Side-chain changes in an antibody Fv directed at a putative restriction endonuclease domain

The target was a putative restriction endonuclease domain-containing protein from Methylobacteriaceae, possibly represented here by a single domain. All structures and effects on binding were computed, and should be read as plausible estimates rather than measurements.

Target sequence: MLPGGLCVPIDTQTAFEPDALVYCGERLAPDAITVPEPIIVIEVISPSTKQVDIGAKLLGYFRLPSLQHYLILDTERRTVIHHRRSTGDLIETRIAASGDLSLDPPGLTLAVASLFAEP

Starting design: VH: QVQLVQSGAEVKKPGSSVKVSCKASGGSISRYRIGWVRQAPGQGLEWVGSVIPLFGTTNYARKFQGRVTITADKSSNIAYMELTSLRFEDTAVYYCARERFTYSPYEIYFKSYYMDVWGQGTTVTVSS VL: QSALTQPPSASGSPGQSVTISCTGTYNGNDKYPYISWYQQHAGKVPKLMIFEDSKRPSGVPDRFSGSKSGNTASLTVSGLQAEDEADYYCSSYVFLRKSIVFGGGTKLTVL

Modelled complex:
């Protein structure tokens, strides 16, 4: 058992701790340790973590049938890499530096500028 | 009931390096983020950087990038902070701390961290 | 800009309430930033007093309370006691930089 924060289990040996997530259902209990069926997962990348996290997490997260969107926030380039589940076994990828992201389901709209807003 | 025990005080010359250890007992630190915070005499707390031992991922404050390396050994339950090219202003007490994360209760659950368990501190003195 | 501003000092008499402010929560995630508060007695290690804006860890007296409204968080110490004399730091997590920041600290004096 791994004490500490909330994780998203992928299989019996693998779990991730996303930087943000969306989960449909009742609000998580304060002592919850897993979110088994996220709809959206967001990861923030920095220069030191780009390579390893992206590849393994893309494969892992999309093994979850519930997952519809995987967003990667690249703070260096100020861009969002948006992976979404498509028909069949396909994952559609878009790269956005401006405008809005439509995340449906669950019907959220996120402004790219708001994700990277600084004072 | 995790406890963090740090290595002993160090006296170093300018230009040298120091490596401080932080050993956990009473629980594994592998999934937690382990942070390093320093406090110069009479000054406030300053975050240096953090590591997640399970993944080896690190984040450093911009001020320390290029001079700090934070590592961990999952099997021994020890985290390390090494600071190089020491200067007189690096004289401080260096703390390790366990960072727990939580998610906000709003529509999007954003991860956040706080430091719930602190080591006793390691005094590093840089003098000629 | 993710600077946290605290008054450098605060004071109160035993039995009174004192509130310490922490302003200037980080940009970009202002809806969601959690603030934590740490107490540090002279020569001692910091201790977590409040997390998630208003929650107390086990063992922290309920006369310590936290709140947040807009971009200002507050630590209130009610029923002030001599042992509450210490430095108090607020802290937040900057989501886009995966970084912890501390406020400058407030020295609380019990008169």
């Amino acid at each position: 058992m791994l004490p500490g924060g909330l994780c998203v289990p992928i299989d019996t040996q693998t779990a991730f701790e996303p930087d943000a997530l969306v989960y449909c259902g009742e609000r998580l209990a304060p002592d919850a340790i897993t979110v088994p069926e996220p709809i959206i997962v967001i990861e923030v990348i920095s220069p030191s973590t780009k390579q390893v996290d992206i590849g393994a997490k893309l494969l892992g997260y999309f093994r979850l049938p519930s997952l519809q969107h995987y967003l990667i926030l690249d703070t260096e380039r100020r861009t969002v890499i948006h992976h979404r589940r498509s028909t069949g076994d396909l994952i559609e990828t878009r790269i956005a530096a401006s405008g809005d992201l439509s995340l449906d389901p669950p019907g959220l709209t996120l402004a790219v500028a708001s994700l990277f807003a600084e004072p | 009931q995790v406890q963090l025990v740090q290595s002993g005080a160090e006296v170093k010359k300018p230009g040298s390096s120091v490596k401080v250890s932080c050993k956990a007992s009473g629980g594994s630190i592998s999934r937690y983020r382990i942070g390093w915070v320093r406090q110069a005499p009479g000054q406030g707390l300053e975050w240096v950087g953090s590591v997640i031992p399970l993944f080896g991922t690190t984040n450093y404050a911009r001020k320390f990038q290029g001079r700090v390396t934070i590592t961990a050994d999952k099997s021994s339950n020890i985290a390390y902070m090494e600071l190089t090219s020491l200067r007189f202003e690096d004289t401080a007490v260096y703390y390790c701390a366990r960072e727990r994360f939580t998610y906000s209760p709003y529509e999007i659950y954003f991860k956040s961290y706080y430091m719930d368990v602190w080591g006793q501190g390691t005094t590093v003195t840089v003098s000629s | 800009q993710s600077a946290l501003t605290q008054p450098p000092s605060a004071s109160g008499s035993p039995g009174q309430s004192v509130t310490i402010s922490c302003t200037g929560t980080y940009n970009g995630n202002d809806k969601y930033p959690y603030i934590s508060w740490y107490q540090q007695h002279a020569g001692k290690v910091p201790k977590l007093m409040i997390f998630e804006d208003s929650k107390r860890p086990s063992g922290v007296p309920d006369r310590f309370s936290g709140s947040k409204s807009g971009n200002t968080a507050s630590l209130t110490v009610s029923g002030l006691q001599a042992e509450d004399e210490a430095d108090y730091y607020c802290s937040s997590y900057v989501f886009l930089r995966k970084s912890i920041v501390f406020g400058g600290g407030t020295k609380l004096t019990v008169l």

Numbering is sequential along each chain. Binder residues are marked VH or VL, and unmarked residues belong to the target.

In the starting design, CDR-H3 lay along the target strand running from Asp19 to Val22, with VH Tyr109 and VH Lys111 pairing backbone to backbone with Leu21 and Asp19. CDR-H1 rested on the target's N-terminal loop. In CDR-L3, VL Phe95 and VL Leu96 supplied nonpolar packing, while VL Arg97 and VL Lys98 formed salt bridges with Glu118 and Asp19. Each variant was built on the working design, the best obtained up to that point.

1. The first variant combined VH Phe101 to Asp with VH Ile108 to Ala, both in CDR-H3. The phenylalanine had packed against Gly5, Leu6 and Glu17, and the isoleucine against Val22 and Leu110. The binder bearing these mutations was predicted to fall far short of the starting design, and both were discarded. No reliable binding mode emerged. Lost nonpolar surface and a carboxylate placed near Glu17 could each have contributed.

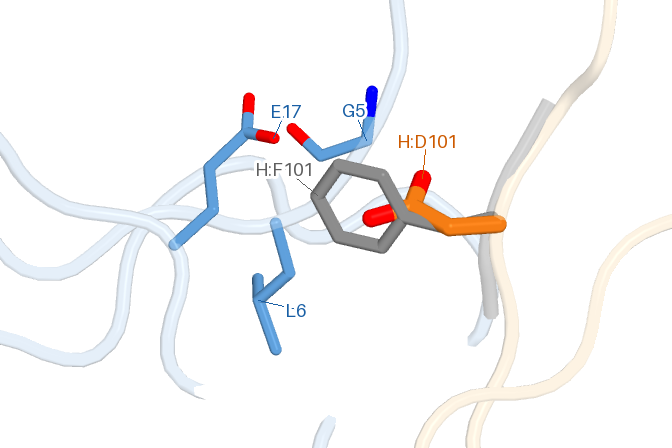
VH Phe101 to Asp is overlaid on the earlier pose beside Gly5, Leu6 and Glu17, with the old side chain gray, the new one orange and target residues blue. In every panel, a dashed line is a polar contact in that particular model; the discussion ignores those that don't recur across predictions.

2. VH Phe101 to Arg replaced the same ring, next to Gly5, Leu6 and Glu17, on its own. The predicted result was enhanced binding, and this became the working design. The arginine lay against Gly4, Gly5 and Glu17 and formed a salt bridge with the last, while VH Lys111 lost its contacts with that glutamate. A long cationic side chain probably suited the site by combining packing with charge complementarity.

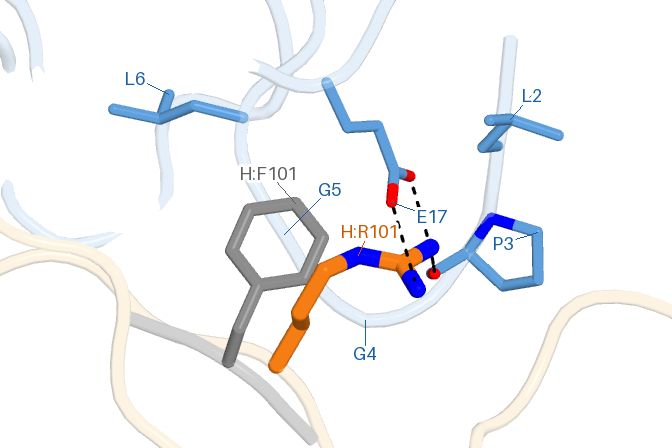
VH Phe101 to Arg is shown with target residues Leu2 through Leu6 and Glu17.

3. VH Asn59 to Gly altered a CDR-H2 residue with no consistent target contact, and VL Tyr26 to Leu replaced a CDR-L1 ring resting on Pro119. The pair had essentially no effect on predicted binding and was not kept. The glycine grazed Ser48, and the leucine found no lasting partner. The contact with the target's C-terminal proline appeared to matter little.

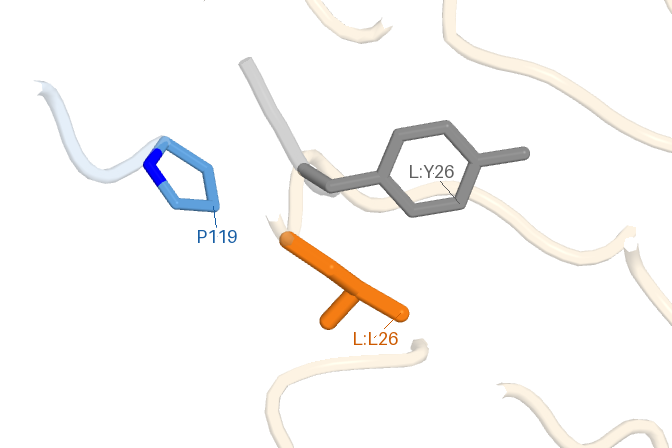
VL Tyr26 to Leu is shown beside Pro119.

4. VH Pro105 to Glu was paired with VH Tyr109 to Thr. The proline's backbone had hydrogen-bonded to Arg27, and the tyrosine had met Leu21 through both backbone pairing and packing. Judged against the working design, the mutations conferred no appreciable change in predicted binding, and neither was retained. The glutamate formed a salt bridge with Arg27, and the threonine preserved the Leu21 interactions, but VH Tyr103 lost its hydrogen bond to the Pro18 backbone. Gains and losses may have cancelled.

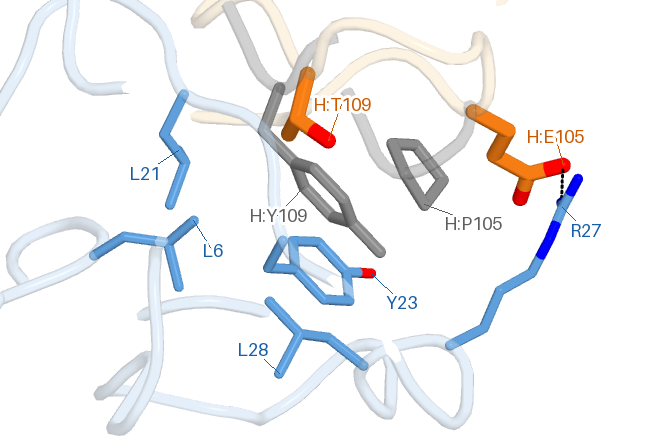
VH Tyr109 to Thr and VH Pro105 to Glu are shown with Leu6, Leu21, Tyr23, Arg27 and Leu28.

5. VH Tyr103 to Ser removed a ring that packed on Leu6, in a residue hydrogen-bonded to the Pro18 backbone. VH Ile108 to Asp accompanied it, at the position facing Val22 and Leu110. Predicted binding was impaired, and the working design stood. The pose shifted, leaving the serine only brushing Pro30 and the aspartate brushing Leu21 and Val22. New backbone hydrogen bonds to Tyr23 apparently could not make up for putting small polar groups at nonpolar sites.

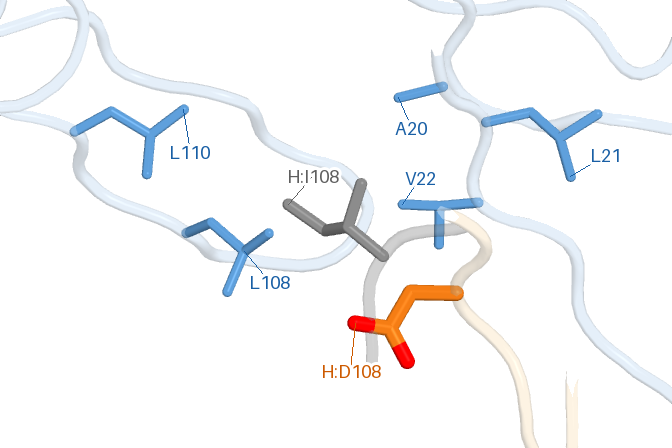
VH Ile108 to Asp is shown with Ala20, Leu21, Val22, Leu108 and Leu110 of the target.

6. VH Arg100 to Gln changed a residue with no persistent target contact, while VH Pro105 to Ser changed the one whose backbone bonded to Arg27. The variant's affinity was estimated to be higher than that of the working design, and both mutations were carried forward. The serine kept the backbone interaction and added a side-chain hydrogen bond to Arg27, whereas the glutamine remained unengaged. The hydroxyl offered a plausible explanation, although altered loop flexibility or charge could also have helped.

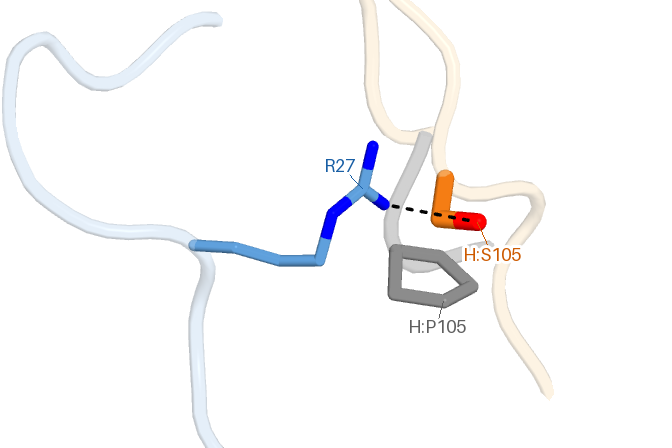
VH Pro105 to Ser is shown beside Arg27.

7. VH Ser105 to Glu replaced that hydrogen-bonding partner of Arg27, and VL Arg97 to Ile replaced the salt-bridge partner of Glu118. The binder bearing both underperformed the working design in the prediction and was set aside. The glutamate paired with Arg27, but the isoleucine made no stable contact, the pose moved, and VL Val94 left Pro119. Since this glutamate had been tolerated in variant 4, suspicion fell on the VL mutation, though loss of the serine may have shared the blame.

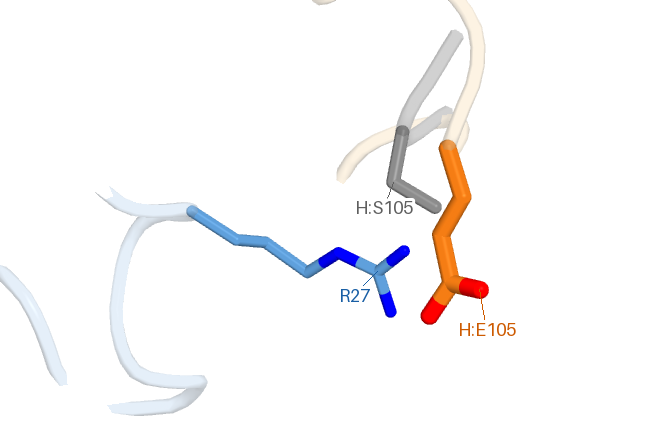
VH Ser105 to Glu is shown beside Arg27.

8. VH Arg101 to Tyr exchanged the side chain that lay along Gly4 and Gly5 and paired with Glu17. The predicted consequence was impaired binding, so the arginine stayed. The tyrosine packed only against Gly5. As with the original phenylalanine, a neutral ring presumably could not match the charge and flexible reach of arginine.

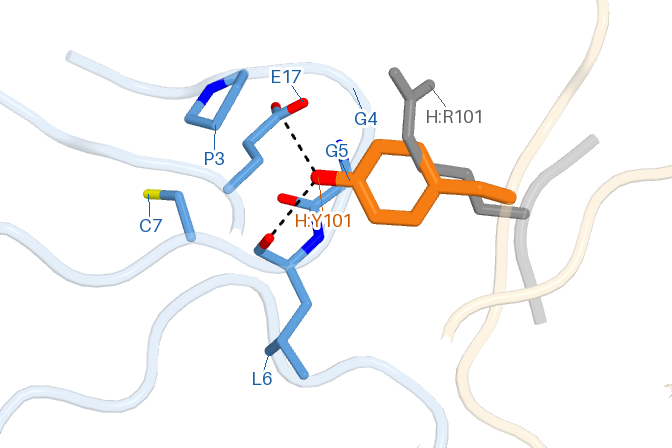
VH Arg101 to Tyr is shown with target residues Pro3 through Cys7 and Glu17.

9. VH Arg101 to His altered the same partner of Gly4, Gly5 and Glu17, alongside VH Glu107 to Ile at a position skimming Leu21, Val22 and Leu108. Together they weakened predicted binding and were dropped. The histidine packed on both glycines and hydrogen-bonded to their backbone, but did not engage Glu17. The isoleucine remained as marginal as the glutamate had been. Loss of the salt bridge was a likely cause, consistent with variant 8.

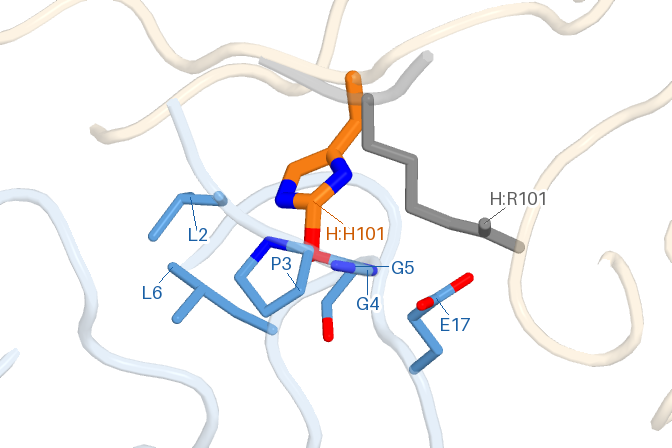
VH Arg101 to His is shown with target residues Leu2 through Leu6 and Glu17.

10. VH Arg31 to Leu changed a CDR-H1 residue packed against Leu2 and Pro3, and VH Ser105 to Tyr changed the one hydrogen-bonded to Arg27. Relative to the working design, the pair conferred greatly diminished predicted binding and was abandoned. The complex could not be modelled with confidence, so no contacts explained the result. Crowding near Arg27 and loss of the long polar side chain in CDR-H1 were both possible.

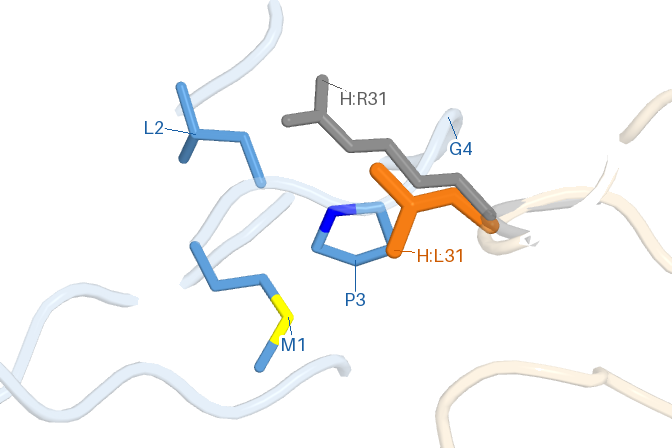
VH Arg31 to Leu is superimposed on the earlier pose, with target residues Met1 through Gly4.

11. VH Ile52 to Phe enlarged a CDR-H2 residue that had no regular target contact. VH Glu107 to Gly removed the side chain skimming Leu21, Val22 and Leu108. Predicted binding was improved, and the variant became the working design. In a shifted pose, the phenylalanine packed on Gly4, Gly5 and Glu17, and the glycine paired with the backbone of Tyr23. VH Phe55 reached Cys7 and Glu17, and VH Arg31 paired with the Gly4 backbone, while VH Arg101 gave up its salt bridge. Broader coverage of the N-terminal loop and extended backbone pairing probably outweighed that loss, though neither mutation could be credited separately.

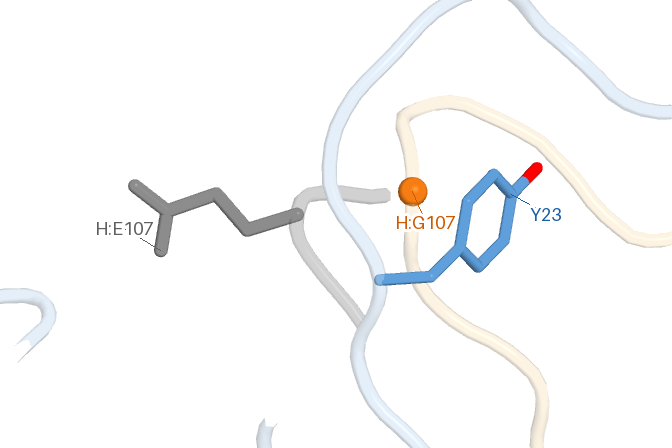
VH Glu107 to Gly is shown beside Tyr23, with the old binder overlaid on the new pose.

12. VH Tyr32 to Leu replaced a ring then packed on Met1, and VH Gly107 to Asp added a side chain to the residue paired with Tyr23. The variant's affinity was estimated to be far lower than that of the working design, and it was not pursued. No dependable pose was obtained. The close backbone approach to Tyr23 may have left little room for an aspartate, but the lost ring could equally have been responsible.

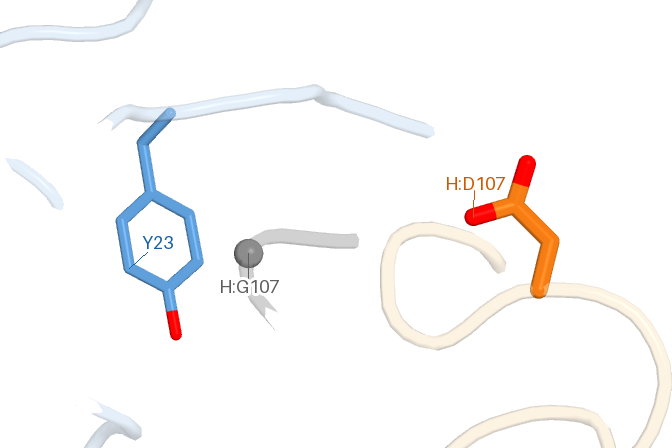
VH Gly107 to Asp is placed on the earlier pose beside Tyr23.

13. VH Tyr109 to Ser was made alone, at a residue that packed on Leu6 and Leu21 and paired with the Leu21 backbone. The resulting binder was predicted to perform worse than the working design, and the tyrosine was kept. The serine maintained the Leu21 interactions but missed Leu6, and contacts from VH Arg31, VH Phe52 and VH Arg101 lapsed. The ring probably helped to seat the N-terminal loop in this pose. Threonine had been tolerated in variant 4, but in an earlier pose where the tyrosine did not pack on Leu6.

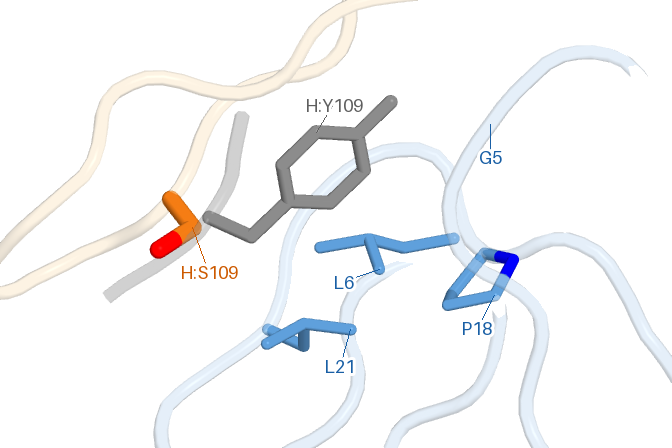
VH Tyr109 to Ser is shown with Gly5, Leu6, Pro18 and Leu21.

14. VH Glu99 to Ser shortened a residue just touching Gly4, and VH Phe110 to Val shortened one packed on Ala20. What followed was an enhancement of predicted binding, and both mutations entered the working design. The new side chains made only glancing contacts, the serine with Gly4 and the valine with Asp19 and Ala20. Elsewhere, VH Arg33 engaged Gly4 and VH Arg31 reached Ile33, while VH Phe55 and VH Tyr103 lost some contacts. The benefit was probably indirect, perhaps because the smaller residues let CDR-H1 settle closer.

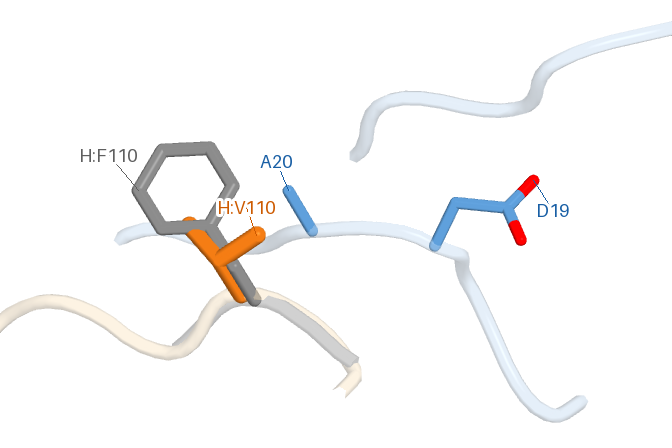
VH Phe110 to Val is shown with Asp19 and Ala20.

15. VH Ile108 to Phe enlarged a residue that by then only brushed Leu21, Val22 and Tyr23. The mutation left predicted binding essentially unchanged and was not adopted. The ring packed on Val22 and VL Phe95 reached Leu73, but VH Tyr103 lost a hydrogen bond to Arg27. The site seemed to accept more nonpolar bulk without rewarding it.

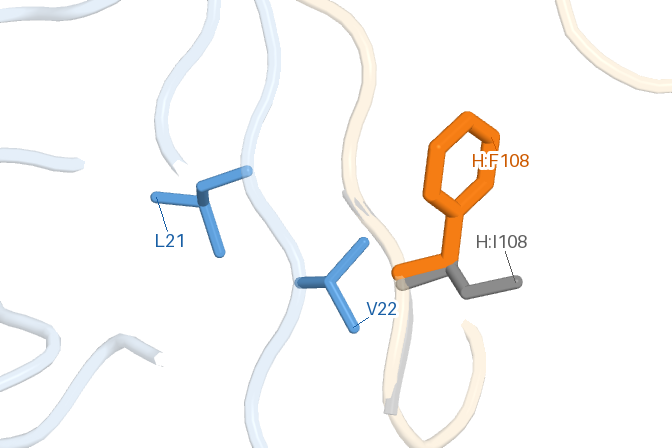
VH Ile108 to Phe is shown with Leu21 and Val22.

The best design overall was variant 14, which had a confidently modelled interface and was predicted to bind far better than the starting design. Its mutations were all in VH: Ile52 to Phe, Glu99 to Ser, Arg100 to Gln, Phe101 to Arg, Pro105 to Ser, Glu107 to Gly and Phe110 to Val.

Final design: VH: QVQLVQSGAEVKKPGSSVKVSCKASGGSISRYRIGWVRQAPGQGLEWVGSVFPLFGTTNYARKFQGRVTITADKSSNIAYMELTSLRFEDTAVYYCARSQRTYSSYGIYVKSYYMDVWGQGTTVTVSS VL: QSALTQPPSASGSPGQSVTISCTGTYNGNDKYPYISWYQQHAGKVPKLMIFEDSKRPSGVPDRFSGSKSGNTASLTVSGLQAEDEADYYCSSYVFLRKSIVFGGGTKLTVL

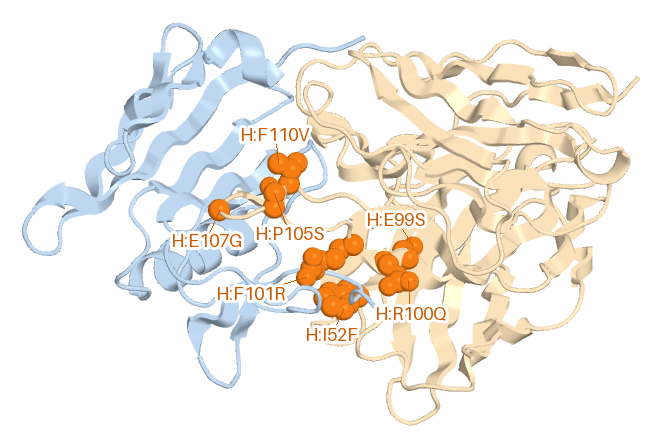
The final complex is shown with the target pale blue, the binder pale orange and the side chains that differ from the start as orange spheres.

The predictions favored a CDR-H3 paired along the target backbone at Asp19, Leu21 and Tyr23, through VH Lys111, VH Tyr109 and VH Gly107 respectively, with the tyrosine also covering Leu6. They favored enclosing the target's N-terminal loop with aromatic VH Phe52 and VH Phe55 and with long, polar VH Arg31, VH Arg33, VH Gln100 and VH Arg101. The last of these finally bonded to target backbone rather than to Glu17. Acidic target residues were met by cations, Glu17 by VH Arg33 and Asp19 by VH Lys111 and VL Lys98. VL Phe95 and VL Leu96, never varied, supplied packing around Val44 and Phe116. Small residues at VH 99, 105, 107 and 110 and a nonpolar one at VH 108 fitted the better designs, although the evidence came mostly from paired mutations.

The clearest changes to avoid, on these predictions, were an aromatic ring in place of VH Arg101 and serine in place of VH Tyr109. Paired mutations also cautioned against aspartate at VH 101, 107 or 108, tyrosine at VH 105, and the loss of VH Arg31, VH Tyr32, VH Tyr103 or VL Arg97.